User: How does a nanobody hold on to a site that mixes acidic helices, greasy side chains and a stretch of loop? The target is a bacterial putative addiction module antidote protein.

Target sequence: MAIKTKPFDIAEHLNTPEDIREFLKEAADTGDEVDFIHALNTAARAKGMSEVAREAGVTRASLYKSLADGGNPNFTTVSKVAKALGCKLSVA

Starting nanobody: QLQLVESGGGLVQAGGSLRLSCTASGSTRGMGWFRQGPGKEREFVAYISRTGGRIYYADSVKGRFTISRDNAKNTLYLQMNSLKSEDTAVYYCAAITGSGYEFDVWGKGTRVTVSS

In silico complex, binder last:
Amino acid sequence: MAIKTKPFDIAEHLNTPEDIREFLKEAADTGDEVDFIHALNTAARAKGMSEVAREAGVTRASLYKSLADGGNPNFTTVSKVAKALGCKLSVA
Amino acid sequence: QLQLVESGGGLVQAGGSLRLSCTASGSTRGMGWFRQGPGKEREFVAYISRTGGRIYYADSVKGRFTISRDNAKNTLYLQMNSLKSEDTAVYYCAAITGSGYEFDVWGKGTRVTVSS
């Protein structure tokens, strides 16, 4: 029998805009673009994929595909999604 | 590859305390503790981010358990206070090493038995 594990999903623990900002900031500090896309997906699921898509100016289907495992969103999409999540991208 | 080794399990009376340790053979991203009680699914207990800046607990252990890590020693800790018989389980250390937020490395577990 395969090991039965109740799902752990970080999205369930991101309850405020500040939670989301802190989560994304920590993910961004890794410097790994694929990891950051996964973090954007997690945060978008926490806020609501439909709401994030609307605020980012993309369809729900496009957002889902862009943030899925193996997705490759362009920078404009990443920037708009981050902004919809209450963050801005900057260079230090 | 990366290995996780738990220690600190044992027999303890209800109301007591126990501290689990988990030593990683290398650096990790987020880490966590899971447990599997008799006849139950393995369930989430606690998560700590790579820097320690984000910590999450299962509702059943909030206020009683404390997760922490010492990155200089590659060691994860779980301080368990006010133990209950329901906390009896094999406790597993887990780590995220790849992209994303899925635990991809697991320890063999350490048994905790809480008697009343």

Model: It has to cover the nonpolar surface while leaving the charged groups either in water or with suitable partners. All structures and binding effects here are computed, and would need experiments to confirm them. Residues are numbered sequentially along each chain, without an antibody numbering scheme.

User: Binder Phe103, in the CDR3 loop, rests against target Phe8. Would F103V strengthen how the binder grips the target?

Model: No, the predicted grip is far weaker, and the mutant has no reliable bound structure. Valine is probably too short to replace the contact between two aromatic rings.

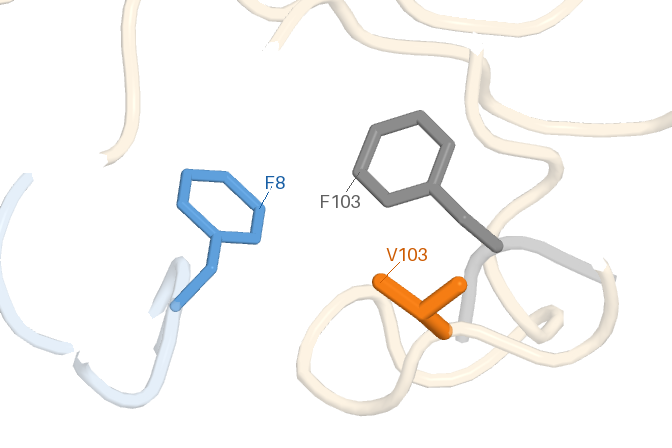
F103V beside target Phe8, with the old side chain in gray, the new one in orange and the target's residues in blue. Throughout, dashed lines are the polar contacts of just the one model drawn; the description keeps to bonds found in a majority of the models.

User: Nearby, binder Tyr101 sits among target Ile10, Phe23, His38 and Ala39. Which direction does binding move with Y101I?

Model: Sharply downward, in the prediction. The binder cannot be placed with confidence. Isoleucine is hydrophobic, but its short, branched shape may fail to span this patch as a ring does.

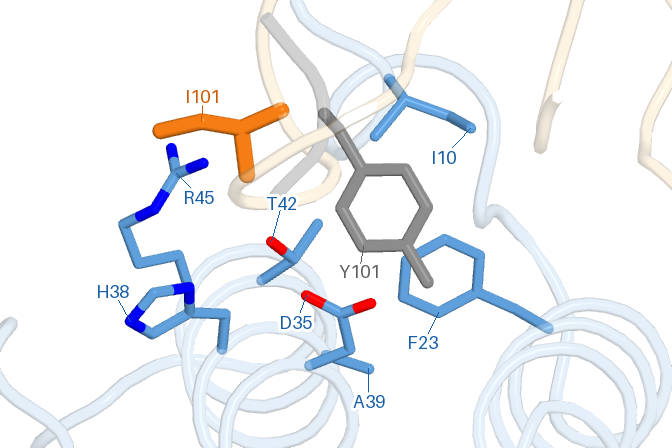
Y101I among target residues including Ile10, Phe23, His38 and Ala39.

User: In the binder's CDR2, Ser49 and Thr51 hydrogen-bond to target Glu26, and Arg54 forms a salt bridge with target Glu22. If S49R/T51S/R54I were made, would binding suffer?

Model: Yes, predicted binding would suffer badly, and no dependable complex emerges. A bulky arginine may disrupt the hydrogen bonds to Glu26, though the effects of the three mutations cannot be separated.

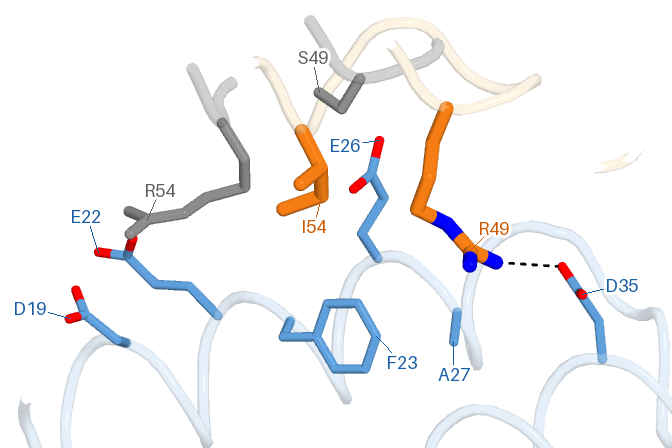
R54I and S49R, with target residues including Glu22, Phe23 and Glu26.

User: Binder Tyr56, just past CDR2, lies against target His13. Would Y56H strengthen the grip?

Model: No, it weakens the modelled grip and leaves the binding position uncertain. The smaller, more polar ring may cover this surface less well. The starting sequence remains the best design so far.

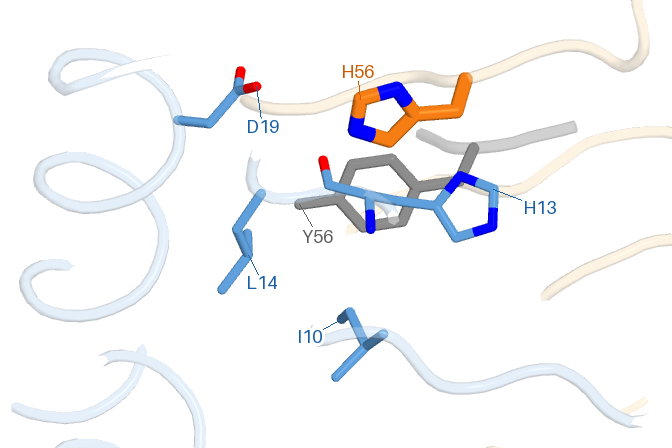
Y56H near target Ile10, His13, Leu14 and Asp19.

User: Back at binder Tyr101, with its contacts to target Ile10, Phe23, His38 and Ala39, which direction does binding move with Y101F?

Model: Upward, by a large predicted margin. Phe101 touches the same residues, and binder Tyr92 gains a contact with target Ile3. Given the isoleucine result, this largely nonpolar patch seems to want a ring, preferably without a hydroxyl that is costly to pull out of water. Y101F is carried forward.

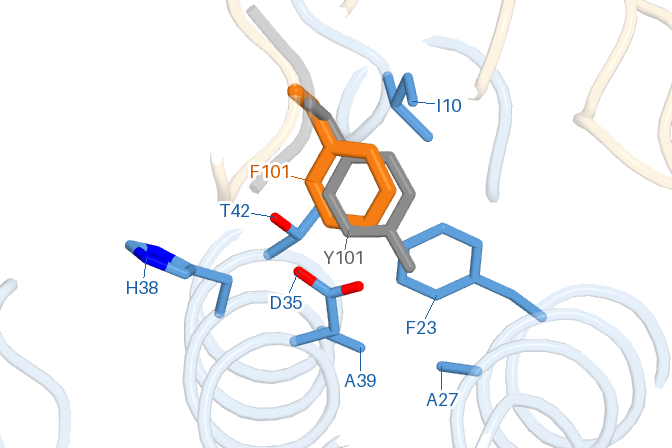
Y101F among target residues including Ile10, Phe23, His38 and Ala39.

User: Binder Arg29, in CDR1, now pairs with target Asp32 and Asp35. Binder Thr51 hydrogen-bonds to target Glu26, and binder Arg54 lies along target Glu22, Phe23 and Glu26. If R29I/T51S/R54S were made, would binding suffer?

Model: Yes, it is predicted to suffer greatly, with no trustworthy bound arrangement. Removing two positive charges opposite an acidic surface, along with the packing at position 54, is a plausible cause, but no single mutation can be blamed.

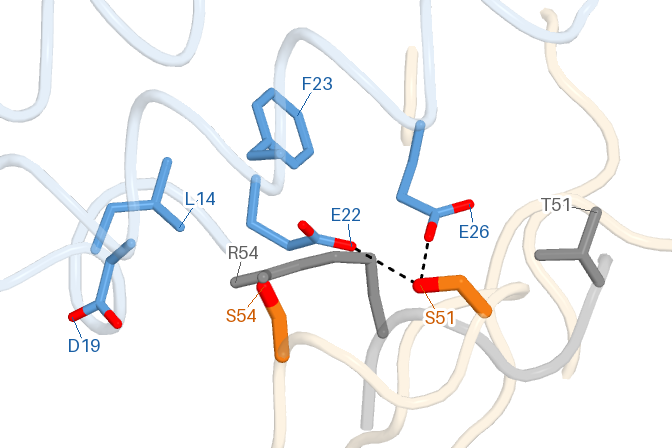
R54S and T51S, with target residues including Glu22, Phe23 and Glu26.

User: Binder Gly52 makes no consistent contact with the target. Would G52N strengthen the grip?

Model: No, the computed grip is much weaker, and the binder's placement is uncertain. Contacts don't explain this. The CDR2 turn may need a backbone shape or tight spacing that favors glycine.

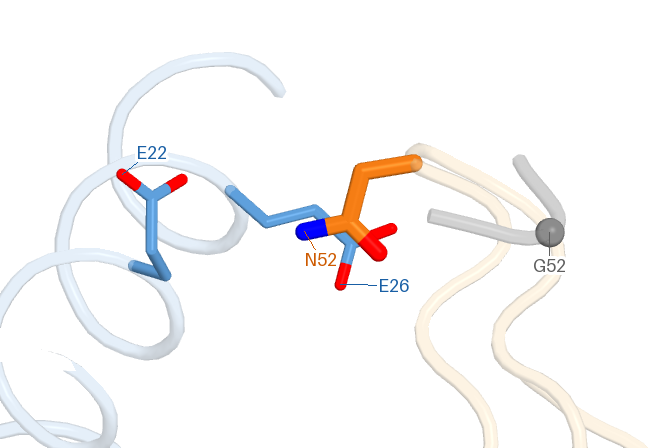
G52N laid onto the earlier design's pose, near target Glu22 and Glu26.

User: Binder Arg29 pairs with target Asp32 and Asp35, binder Gly100 grazes target Asp35 and His38, and binder Phe103 meets target Phe8. Which direction does binding move with R29K/G100S/F103P?

Model: Steeply downward, as modelled. Lys29 keeps only the Asp35 salt bridge, Ser100 brushes His38, and Pro103 still meets Phe8. Some polar contacts form elsewhere, but binder Arg42 loses its hydrogen bond to target Thr5. Losing the ring at 103 is a reasonable suspect after F103V, although this mutant doesn't isolate it.

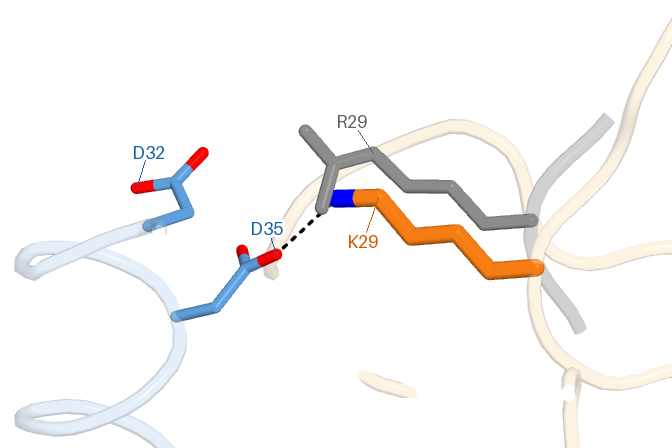
R29K beside target Asp32 and Asp35.

User: Take binder Gly100 alone, at the fringe of target Asp35 and His38. If G100I were made, would binding suffer?

Model: Yes, predicted binding would drop a long way. Ile100 only skims Asp35, while binder Phe34 and Arg42 lose contacts with the target's N-terminal stretch. The added bulk may shift the whole binder.

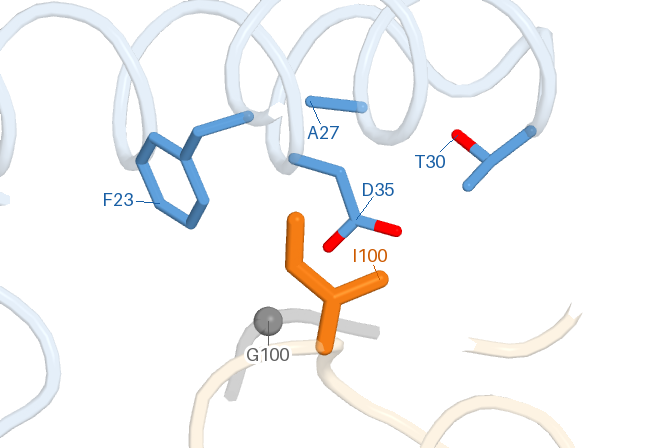
G100I, with the old binder laid onto the new pose, near target Phe23, Ala27, Thr30 and Asp35.

User: Binder Ser49 hydrogen-bonds to target Glu26. Would S49H strengthen the grip?

Model: No, the predicted grip weakens greatly, and no convincing complex forms. Histidine can also donate a hydrogen bond, but its ring probably doesn't fit where the small hydroxyl meets the carboxylate.

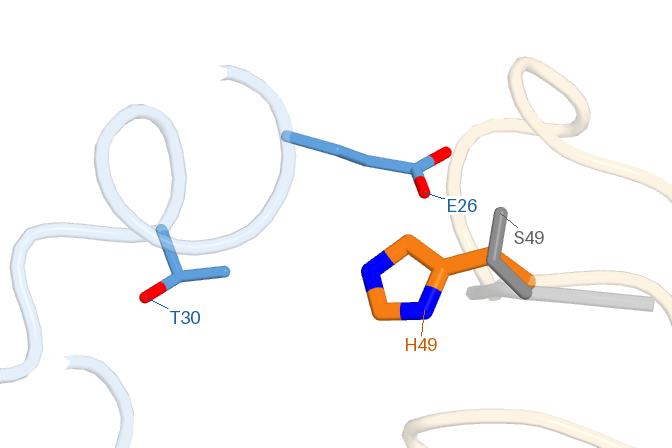
S49H near target Glu26 and Thr30.

User: Binder Arg54 lies along target Glu22, Phe23 and Glu26. Which direction does binding move with R54L?

Model: Nowhere; predicted binding stays about flat. Leu54 touches target Asp19, Glu22 and Phe23, suggesting that a nonpolar chain can stand in for arginine. New hydrogen bonds to target Glu26 and His13 may be offset by lost packing at target Ile3, Thr5 and Ile10. The best design so far keeps Arg54.

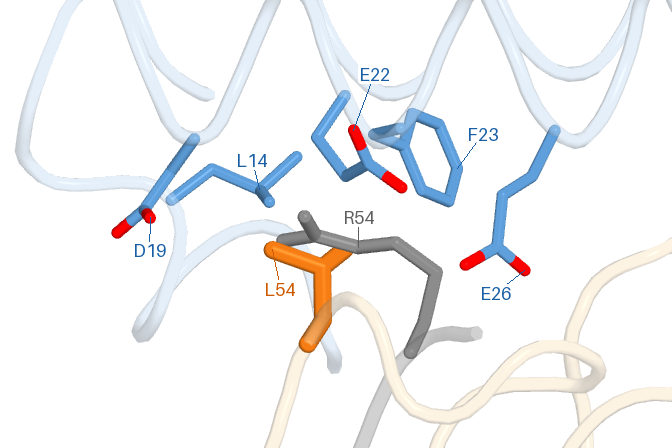
R54L with target Leu14, Asp19, Glu22, Phe23 and Glu26.

User: Tyr47, in the binder's framework, presses against target Phe8 and Ile10. If Y47F were made, would binding suffer?

Model: Yes, computed binding would suffer heavily. Phe47 keeps both contacts, though binder Arg42 loses its hydrogen bond to target Thr5 and binder Tyr92 leaves target Ile3. The local contacts don't explain the drop. Perhaps this hydroxyl, unlike the one at 101, helps organize the binder's own surface.

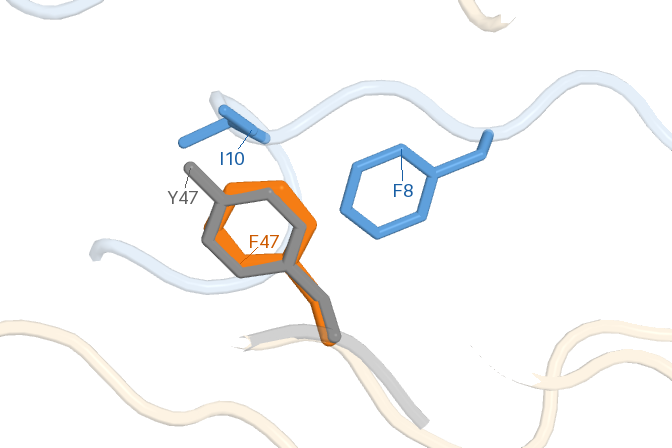
Y47F against target Phe8 and Ile10.

User: Would Y47L, replacing that same ring against target Phe8 and Ile10, strengthen the grip?

Model: No, the expected grip is far weaker, with no reliable placement on the target. Together with Y47F, this suggests that hydrophobicity alone is not enough here.

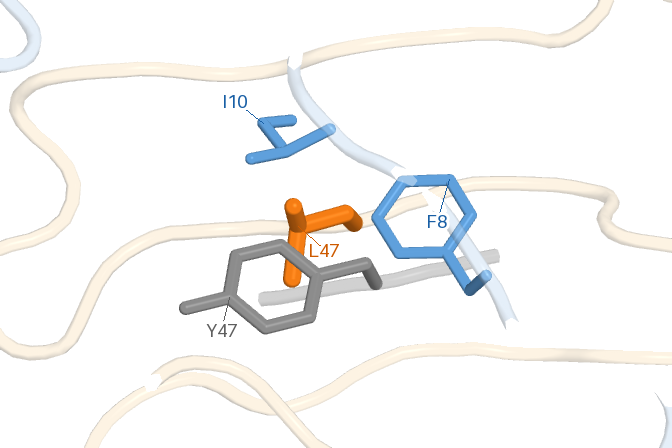
Y47L beside target Phe8 and Ile10.

User: Binder Arg50 only just reaches target Thr30. Which direction does binding move with R50Y?

Model: Downward, in the prediction. Tyr50 finds no lasting contact. Arginine may contribute through longer-range attraction to the acidic target, which tyrosine cannot supply.

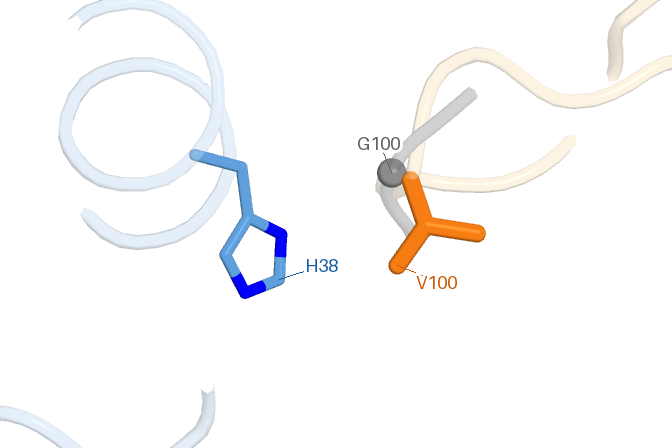
G100V near target His38.

User: What about binder Gly100 becoming valine, where it grazes target Asp35 and His38? If G100V were made, would binding suffer?

Model: Yes, modelled binding would suffer severely. This mutant belongs just before R50Y in the series, and both start from the same design. Val100 hardly meets His38, and binder Phe101 loses target Ile10. As with isoleucine, a branched side chain may unsettle CDR3. Neither G100V nor R50Y is kept.

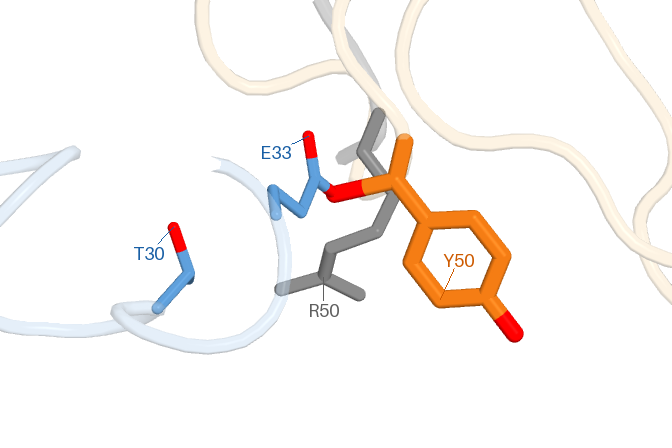
R50Y near target Thr30 and Glu33.

User: Binder Arg29 pairs with target Asp32 and Asp35, binder Thr51 hydrogen-bonds to target Glu26, and binder Gly53 brushes that glutamate. Would R29K/T51S/G53R strengthen the grip?

Model: Yes, it strengthens predicted binding. Lys29 keeps Asp35 and Ser51 keeps Glu26. Arg53 lies against Glu26 and forms a salt bridge with target Asp29, despite the like charge of target Lys25 nearby, while binder Arg54 pairs with target Asp19. The new charge pairs may explain the gain, though no mutation is isolated. All three are carried forward with Y101F.

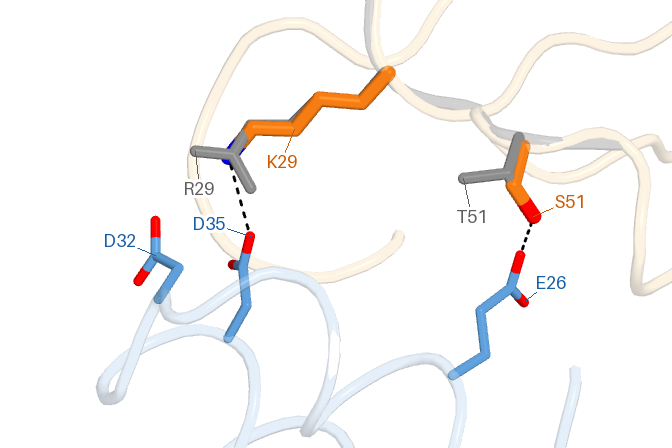
R29K and T51S with target Glu26, Asp32 and Asp35.

User: Binder Arg54 now pairs with target Asp19 and leans on target Glu22. Which direction does binding move with R54K?

Model: Far downward, as computed. Lys54 only grazes target Asp19, Glu22 and Glu26. Positive charge alone appears insufficient, and close packing probably matters more.

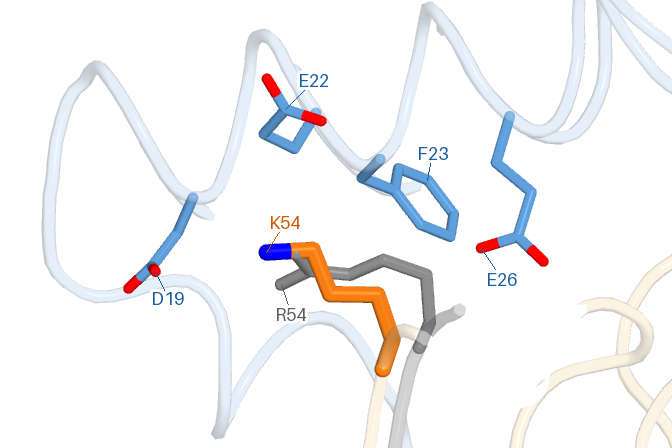
R54K near target Asp19, Glu22, Phe23 and Glu26.

User: If R54L were made in this newer design, replacing the arginine at target Asp19 and Glu22, would binding suffer?

Model: No, predicted binding would actually improve. Leu54 fits against target Glu22, Phe23 and Glu26, and the backbones of binder Arg50 and Ser51 gain hydrogen bonds to Glu26. This mutation is neutral in the earlier design, so its surroundings matter. Perhaps, with Arg53 supplying charge next door, position 54 is free to specialize in packing. R54L joins the best design so far.

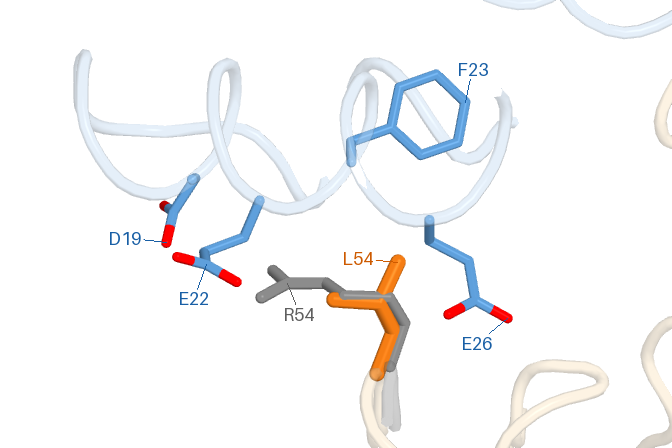
R54L with target Asp19, Glu22, Phe23 and Glu26.

User: Binder Lys29 pairs with target Asp35, binder Arg53 pairs with target Glu26 and Asp29, and binder Leu54 covers target Glu22, Phe23 and Glu26. Would K29Y/R53S/L54R strengthen the grip?

Model: No, the predicted grip is much weaker, and the complex becomes uncertain. Removing two salt-bridging side chains and the leucine together probably costs too much, though their shares are unknown. None of these mutations is kept.

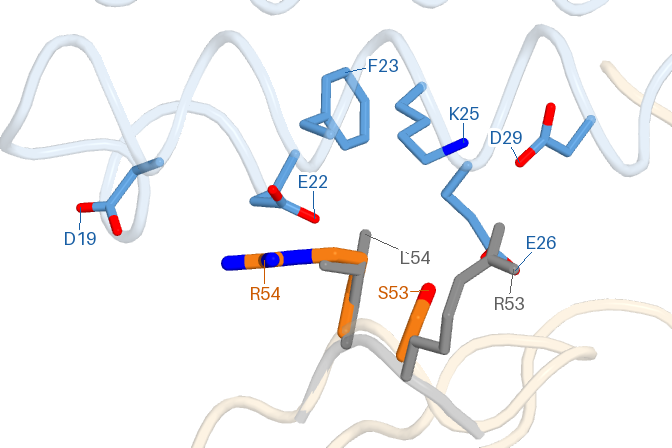
L54R and R53S laid onto the earlier design's pose, near target residues including Glu22, Phe23, Glu26 and Asp29.

User: Which design is best overall?

Model: The one carrying R29K/T51S/G53R/R54L/Y101F. It is predicted to bind far better than the start, with a confidently modelled interface.

Final sequence: QLQLVESGGGLVQAGGSLRLSCTASGSTKGMGWFRQGPGKEREFVAYISRSGRLIYYADSVKGRFTISRDNAKNTLYLQMNSLKSEDTAVYYCAAITGSGFEFDVWGKGTRVTVSS

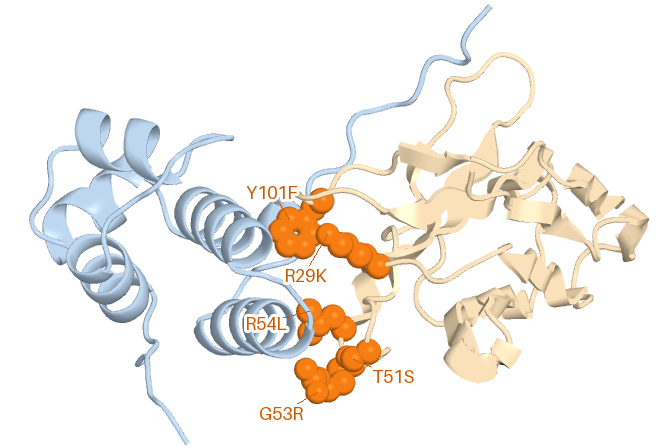
The whole final complex, with the target in pale blue, the binder in pale orange and the side chains that differ from the start as orange spheres.

User: What does this target want from a binder?

Model: The predictions favor aromatic rings over its nonpolar surface. Binder Phe101 sits among target Ile10, Phe23, His38 and Ala39. Binder Phe34, Phe44, Tyr47 and Phe103 gather around target Phe8, and binder Tyr56 covers target Ile10 and His13. Hydroxyls have to be judged site by site, with phenylalanine preferred at 101 and tyrosine at 47. The backbone of binder Arg42 also hydrogen-bonds to that of target Lys4 and Lys6, though no mutant tests that position.

On the acidic helices, the predictions favor small hydroxyl side chains at binder 49 and 51 for target Glu26. They also favor positive side chains at binder 29, facing target Asp35, and at binder 53, facing target Glu26 and Asp29, with Arg50 retained. In that setting, leucine is preferred at binder 54.

They argue against giving up the rings at binder 47, 101 or 103, putting histidine at 56 or lysine at 54, adding bulk at 49, or replacing Gly52 or Gly100, even though those glycines have little or no contact with the target.